Changing a minibinder against an HD domain-containing protein

The starting design is a 79-residue, three-helix minibinder that lays its second and third helices against an HD domain-containing protein from Oscillospiraceae. All structures and binding outcomes here are computed predictions, and experiments might show something different.

Target, possibly one domain of the full protein: MPKENDAAAKQRTQDVNRVALRMKQYYHGDMNKVQHFVRVYTLAKSIGELERLSDEEQFDLELAAVVHNVEGDRIPVVRDILRECGVTEAAAMKVCHMVENAENYEHIGTLDHQILIEAKLIVDFKEQNTPEKEIIRKAEDIFLTNTGKLFLKRAFHL

Starting binder: ESRAKRIGPFFEEAEKDVASGDGDPFKVVYSASDPFVKFFFSLEDDDEDEEEEFEKALEAFEGVLKAILRALRKDVKER

Predicted structure:
């Protein structure tokens, strides 16, 4: 990042931090739920940076990863959390769209959404002990980014 | 005296693993989240300092991620 953008980058980091704290509170101390979103956030953030997303795409991706694992009828709550934490309405709409479609593999239209799905799948495969044959099949059907494919291969020795 | 200082050594081990070349980058990235989650759950929800302590912990965590990603970028560049 250029030096003249340091203030904007710091603000985006603070916004993600505030949302993550609210999601910890939302899950009422359910350690499994918090551990899941932190793992997805970690992989999504890493893949997005290595794929060189724009600052806006990276921000939307990181927020989406933090909030993605809510039940569908709770998306209005996520939207309220984002607004209360100072996220713009435009960003909140993009984030909520990705959350609504976090398991929709047939119509992934943007790179940040694609990366969210790849990160989520890697974590899901690990947490569910998914059989190797199913991992390979979904990799062939769903994964597109070089970084996501690399992380998938390393995670499961493919 | 914050609890964030207590988890710093855990993050330093993840960075050391990447630097040594023994660590699988995925395992290091994936496992780096575990110390952060453990610290995060040690904070009480209504603690007056919760937001400050979380911010410090997340800054430490992001520092570890930057070090890991820098090592990954260097490895790709040499190809």
């Amino acid at each position: 990042m250029p030096k003249e953008n340091d203030a904007a980058a710091k603000q985006r980091t603070q916004d993600v931090n505030r949302v993550a704290l609210r999601m910890k509170q939302y899950y009422h101390g359910d350690m499994n739920k918090v551990q899941h979103f932190v793992r997805v956030y970690t992989l999504a953030k890493s893949i997005g940076e290595l794929e060189r997303l724009s600052d806006e795409e990276q921000f939307d991706l990181e927020l989406a990863a933090v909030v993605h694992n809510v039940e569908g009828d709770r998306i209005p709550v996520v939207r309220d959390i984002l607004r209360e934490c100072g996220v713009t309405e435009a960003a909140a709409m993009k984030v909520c769209h990705m959350v609504e479609n976090a398991e929709n593999y047939e119509h992934i239209g943007t790179l940040d959404h694609q990366i969210l799905i790849e990160a989520k799948l890697i974590v899901d495969f690990k947490e569910q002990n998914t059989p190797e044959k199913e991992i390979i099949r979904k990799a062939e059907d769903i994964f597109l980014t070089n970084t996501g494919k690399l992380f998938l291969k390393r995670a499961f020795h493919l | 005296e914050s609890r964030a200082k207590r988890i710093g050594p855990f993050f330093e081990e993840a960075e050391k693993d990447v630097a040594s070349g023994d660590g699988d980058p995925f395992k290091v990235v994936y496992s780096a989240s575990d110390p952060f989650v453990k610290f995060f759950f040690s904070l009480e929800d209504d603690d007056e300092d919760e937001e400050e302590e979380f911010e410090k912990a997340l800054e430490a965590f992001e520092g570890v991620l930057k070090a890991i990603l820098r090592a990954l970028r260097k490895d790709v560049k040499e190809r």

Binder helix 2 runs from F26, beside target L43 and F151, to F41, beside target G29 and M31. Midway, binder Y30 and D34 meet target R39. The following loop holds target K24, and helix 3 returns past target L21, N17, T42 and L50.

1. The first variant is F40S/E51S/L69W. In the starting binder, F40 rests on target L21, K24 and V34, E51 pairs with target R18 and touches L21, and L69 lies against target S46, E49 and L50. The variant is predicted to bind far worse. It has no reliable placement, so new contacts cannot be read. Lost nonpolar surface, a lost salt bridge or crowding by tryptophan could each contribute.

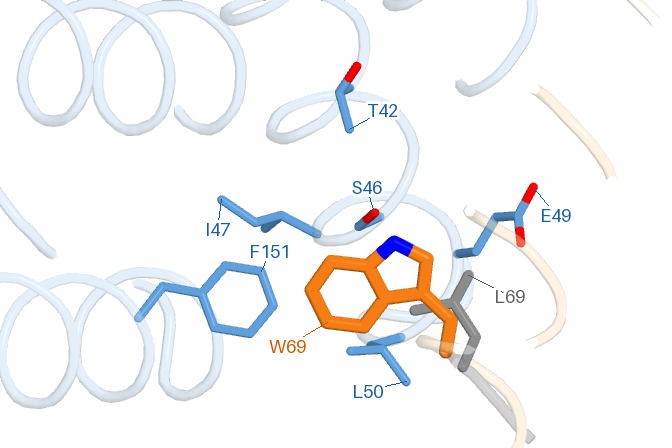
L69W, laid onto the earlier pose near target S46, E49 and L50, with the old side chain gray, the new one orange and target residues blue. These views use one predicted model apiece and draw its polar contacts as dashes; the text goes by what most predictions agree on, which may be fewer bonds.

2. Y30P replaces a helix 2 tyrosine that leans on target R39 and K126. The change is predicted to be damaging, and the binder's position becomes uncertain. Proline lacks the backbone NH that a helix uses for hydrogen bonding, so it probably disturbs the helix as well as removing the ring.

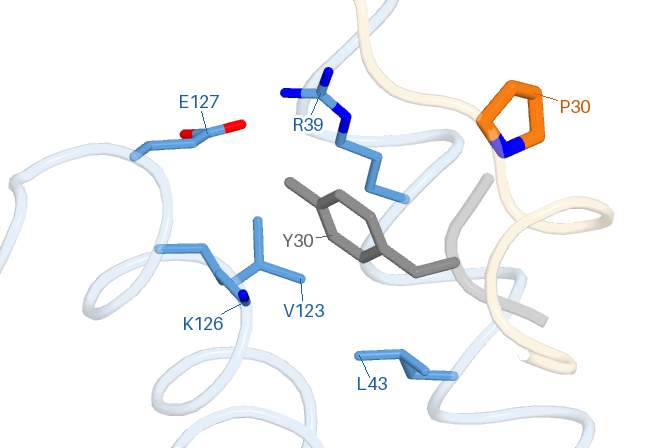
Y30P, laid onto the earlier pose near target R39, L43 and K126.

3. F40V/F41Y/F61D changes three phenylalanines: F40 on target L21, K24 and V34, F41 on target G29, D30, M31 and V34, and F61 on target T42. The variant is far inferior to the start by the score. No dependable pose emerges. Burying an aspartate's charge could be costly, but its effect cannot be separated from the other two.

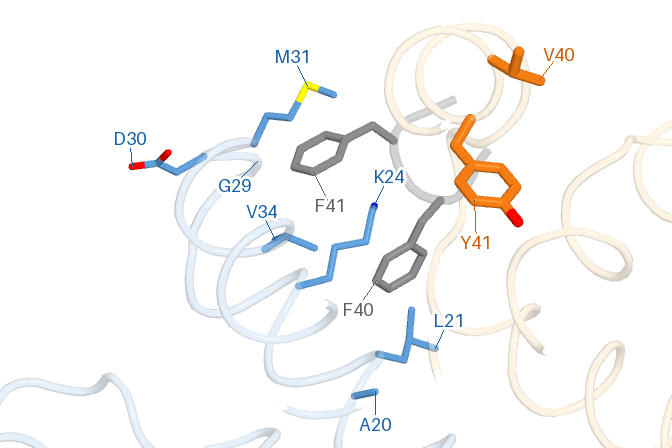
F41Y and F40V, laid onto the earlier pose near target L21, K24, M31 and V34.

4. In D24N/E62L/L69M, the original D24 grazes target R154, E62 lies against target K45, and L69 meets target S46, E49 and L50. Predicted binding is worse than for the start. The placement is again unresolved, though removing two acidic groups near basic target residues may weaken electrostatic attraction.

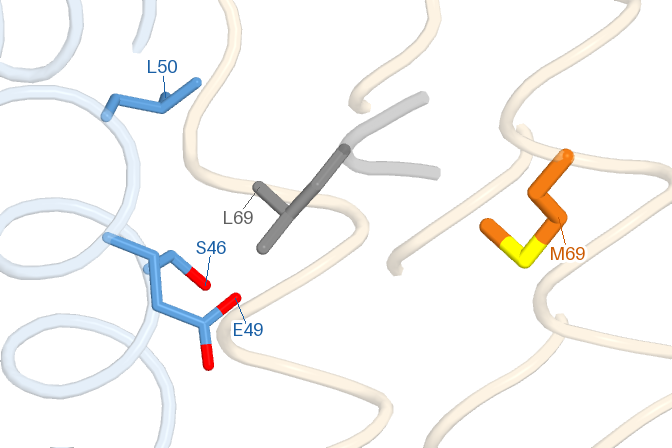
L69M, laid onto the earlier pose near target S46, E49 and L50.

5. F40H/L72M changes the ring facing target L21, K24 and V34, and a helix 3 leucine on target F151. The score is about level, and the starting design stays. The binder sits differently, with M72 on target L50 and H40 lacking a consistent partner. A similar outcome therefore need not mean a similar interface.

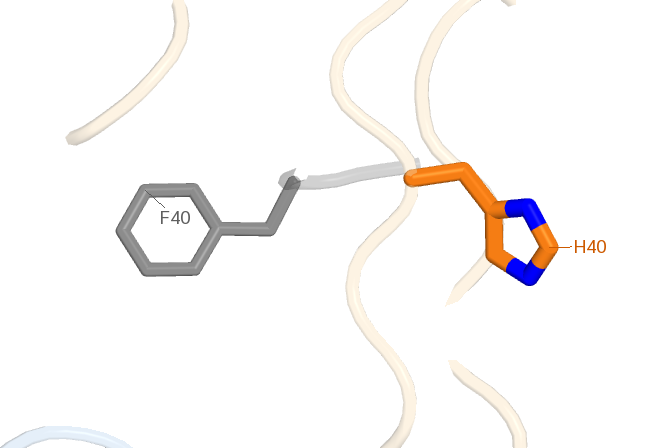
F40H, with the old binder laid onto the new pose and no target residue near enough to draw.

6. Y30W/D34N/F41R alters helix 2, where Y30 touches target R39 and K126, D34 forms a salt bridge with target R39, and F41 covers target G29 to M31 and V34. The combination is predicted to be tolerated, without a gain, and is not kept. W30 adds target L43 and V123, N34 hydrogen-bonds to target R39, and R41 touches target M31 and hydrogen-bonds to Q35. These interactions may offset those given up.

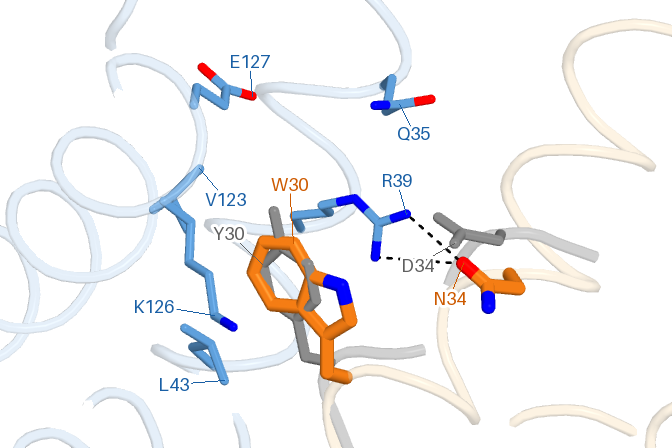
Y30W and D34N beside target R39, L43, V123 and K126.

7. F40I changes only the phenylalanine against target L21, K24 and V34. The variant is predicted to bind far better and becomes the best design so far. I40 merely brushes target K24 and V34. At the helix's other end, binder F26 trades target L43 and A155 for L150 and R154, and binder K27 hydrogen-bonds to target H157. A smaller nonpolar side chain may let the helix settle differently. The earlier valine and serine came with other changes, so they do not test that idea.

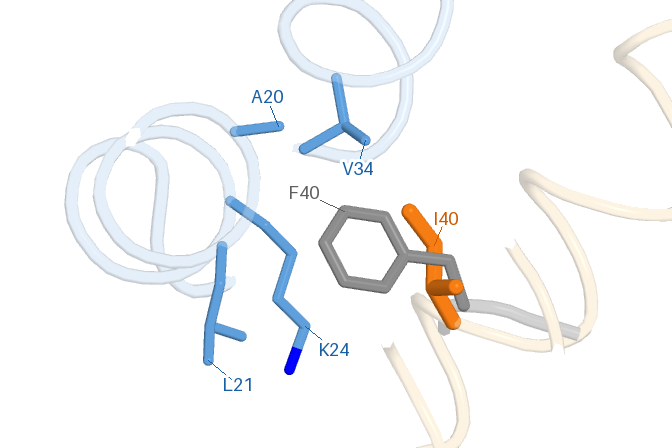
F40I beside target A20, L21, K24 and V34.

8. S33A/E62H/L72I is made on the F40I design. There, S33 lightly touches target V38, R39 and T42, E62 hydrogen-bonds to target Y41 and pairs with K45, and L72 contacts target L50 and F151. The set is predicted to be advantageous, and all three changes carry forward. A33 nestles against target V38 and R39, H62 keeps both partners without the salt bridge, and I72 retains leucine's contacts. Alanine's preference for helices may help, although no change is isolated.

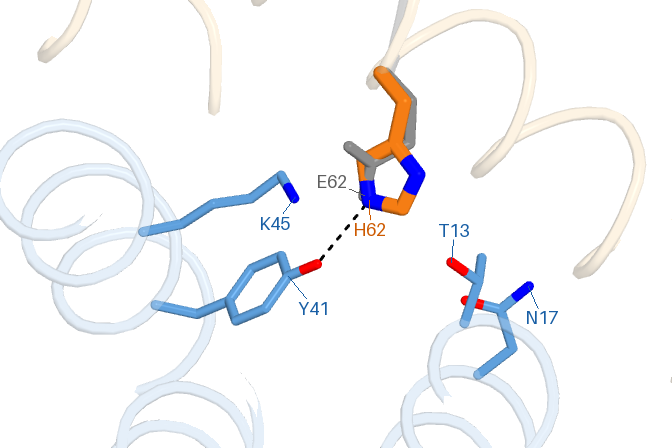
E62H beside target T13, N17, Y41 and K45.

9. Next comes P25S/E44D/F54Q. Binder P25 and E44 only skim target R154 and K24, respectively, while F54 sits on target A20 and L21. The variant is far inferior by the score to the best design so far. Q54 keeps only target L21, S25 and D44 make little or no contact, and binder K27 loses its bond to target H157. Polar glutamine probably covers the nonpolar patch poorly, though losing proline may also matter.

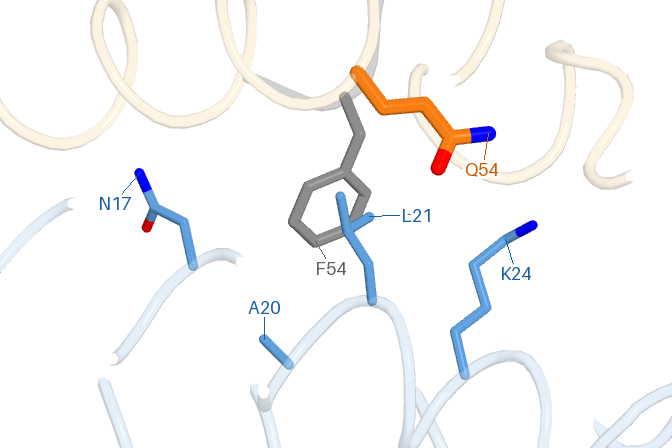
F54Q beside target N17, A20, L21 and K24.

10. F54I alone replaces that ring on target A20 and L21. This variant is predicted to bind worse. I54 touches target L21 and K24 but not A20, and the binder loop at L43 and D45 loses its polar links to target K24 and H28. Being nonpolar seems insufficient here, and the ring's reach and flat shape probably count.

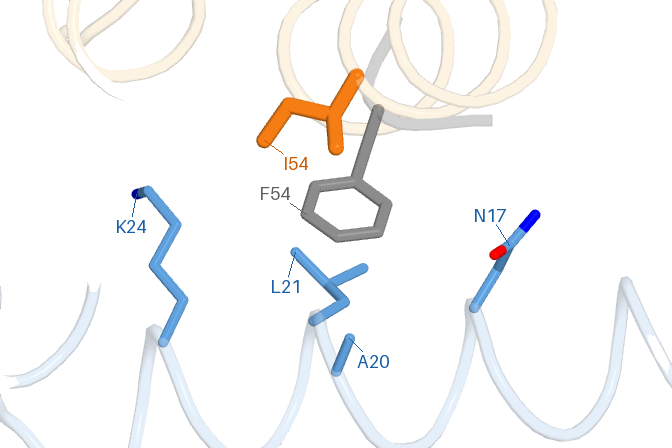
F54I beside target N17, A20, L21 and K24.

11. F36L replaces a helix 2 ring that contacts target V38. The change is predicted to be tolerated, with essentially no difference, and is not carried forward. L36 still reaches target V38, suggesting that this contact needs nonpolar surface but not necessarily an aromatic ring.

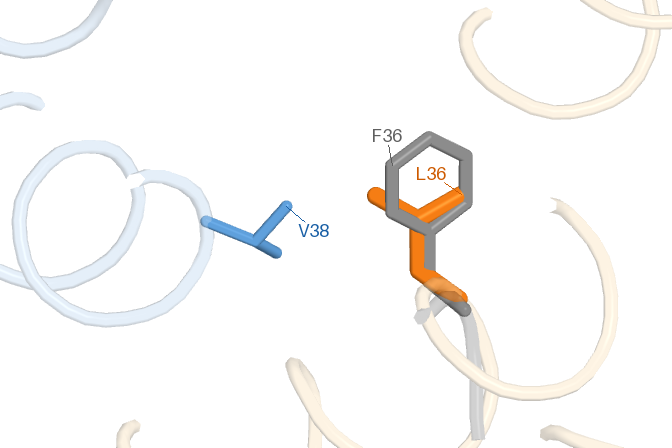
F36L beside target V38.

12. G8F/L58S combines a helix 1 position lacking stable target contact with a helix 3 leucine resting on target N17. The variant is far superior by the score and becomes the best design so far. S58 hydrogen-bonds to target N17, which binder F54 now also touches, while F8 stays off the interface. A hydroxyl plausibly suits that amide better than leucine does, and replacing glycine may steady helix 1. Either change could account for the gain.

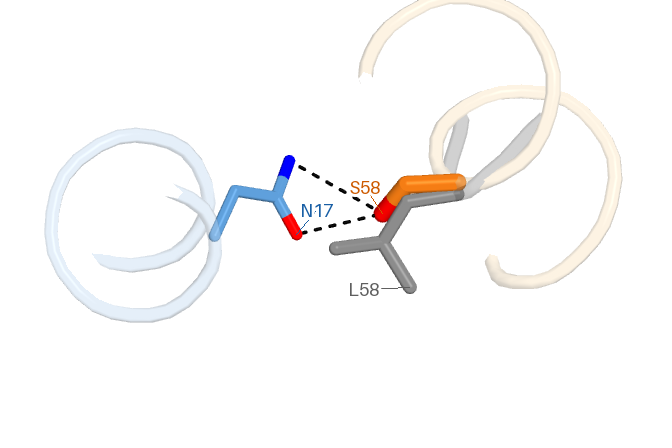
L58S beside target N17.

13. In F41L/F54K/R79Q, the old F41 covers target G29, D30 and M31, F54 spans target N17, A20 and L21, and R79 lies near the similarly charged target R154. Predicted binding is far worse. L41 exchanges target D30 for V34, K54 holds only target L21, and Q79 grazes target R154. Any relief of repulsion seems outweighed by losing the rings.

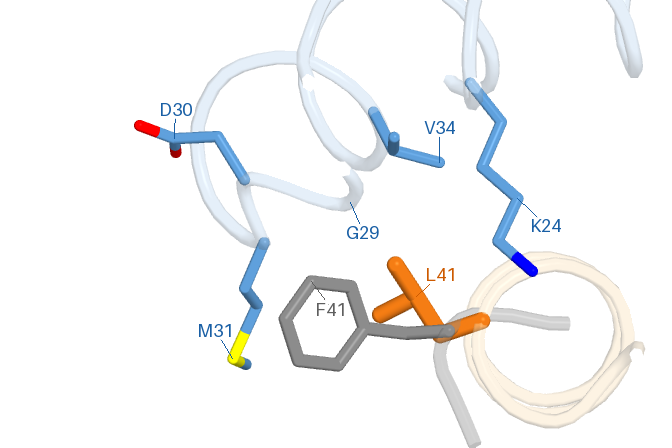
F41L beside target G29, D30, M31 and V34.

14. A4L/F41L/A57G changes the ring on target G29, D30 and M31, plus two alanines with no lasting target contact. The set is predicted to be damaging. L41 again touches target V34 in place of D30, and binder D45 loses its hydrogen bond to target H28. Leucine may fit the target loop less well, but glycine could also loosen binder helix 3.

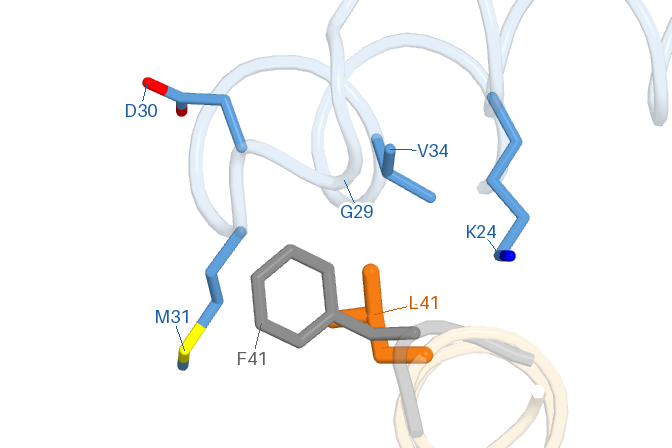
F41L with target K24, G29, D30, M31 and V34.

15. F41L/F54K replaces just the rings on target G29 to M31 and on target N17, A20 and L21. The pair is predicted to bind far worse than the best design so far. Both new residues make the contacts seen in variant 13, so a large loss does not require R79Q. The milder loss in variant 14 hints that charged lysine on a nonpolar patch is the larger problem.

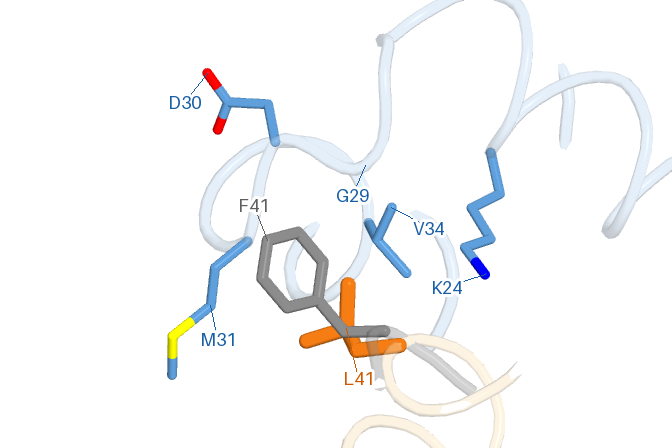
F41L near target G29, D30 and M31.

16. F54K/D75I/R79L changes the ring on target N17, A20 and L21, along with D75, which forms a salt bridge to target R154, and R79, which sits near that same charge. The variant is far inferior by the score. Neither K54 nor I75 keeps a stable contact, and L79 only brushes target L150. With binder F41 intact, suspicion again falls on lysine, although the missing salt bridge may contribute.

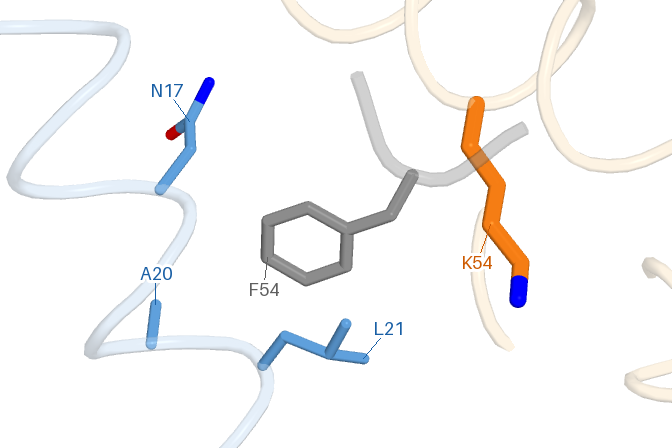
F54K beside target N17, A20 and L21.

17. V37A/F39I changes a valine lying among target M31, Q35 and V38, and a phenylalanine with no regular target partner. The pair is predicted to be strongly damaging. A37 reaches only target V38, and binder E50 loses target L21 and K24. Alanine is probably too short to fill the space, while F39I might disturb the binder's own packing.

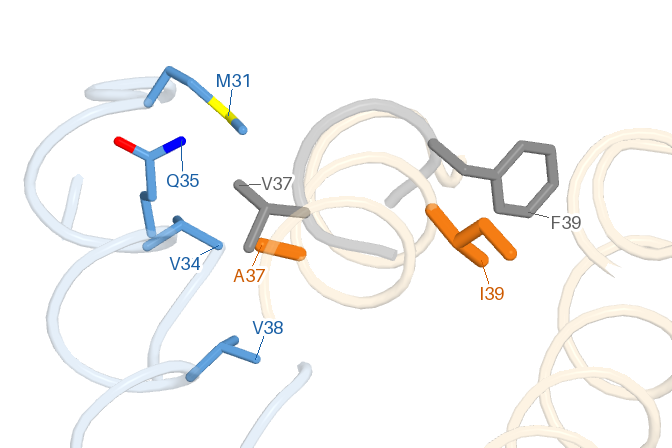
V37A and F39I with target M31, V34, Q35 and V38.

The best design overall is variant 12, which carries G8F/S33A/F40I/L58S/E62H/L72I. It is predicted to bind far better than the start, with a confidently modelled interface.

Final binder: ESRAKRIFPFFEEAEKDVASGDGDPFKVVYSAADPFVKFIFSLEDDDEDEEEEFEKASEAFHGVLKAILRAIRKDVKER

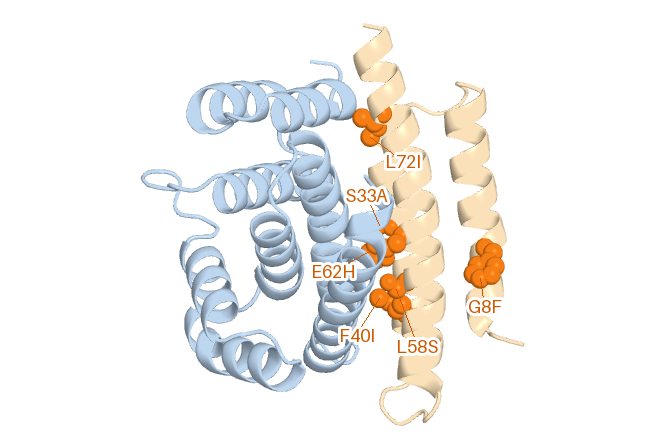
The final complex, with the target pale blue, the binder pale orange and side chains that differ from the start as orange spheres.

Against this target, the predictions favor two helices with well-fitted nonpolar side chains and polar partners around them. The clearest preferences, each supported by a single change, are isoleucine over phenylalanine at binder position 40 and phenylalanine at 54, over target A20 and L21. Evidence from combined changes favors keeping binder V37 and F41 around target M31, and placing a small hydrogen-bonding residue at 58, opposite target N17. Binder F8, A33, H62 and I72 belong to favorable sets, with their individual effects unknown. Position 36 accepts leucine or phenylalanine.

The modelled interface also rests on binder F26, Y30, L69 and I72 around target L43, L50 and F151. Acidic residues meet the target's positive charges: binder D34 with target R39, binder D45 and E50 with target K24, and binder D24 and D75 with target R154. The predictions argue against proline at position 30 and against aliphatic, polar or charged replacements for F54. Less certainly, they discourage shrinking V37, putting a charge at 61 or stripping acidic residues from the binder's interface.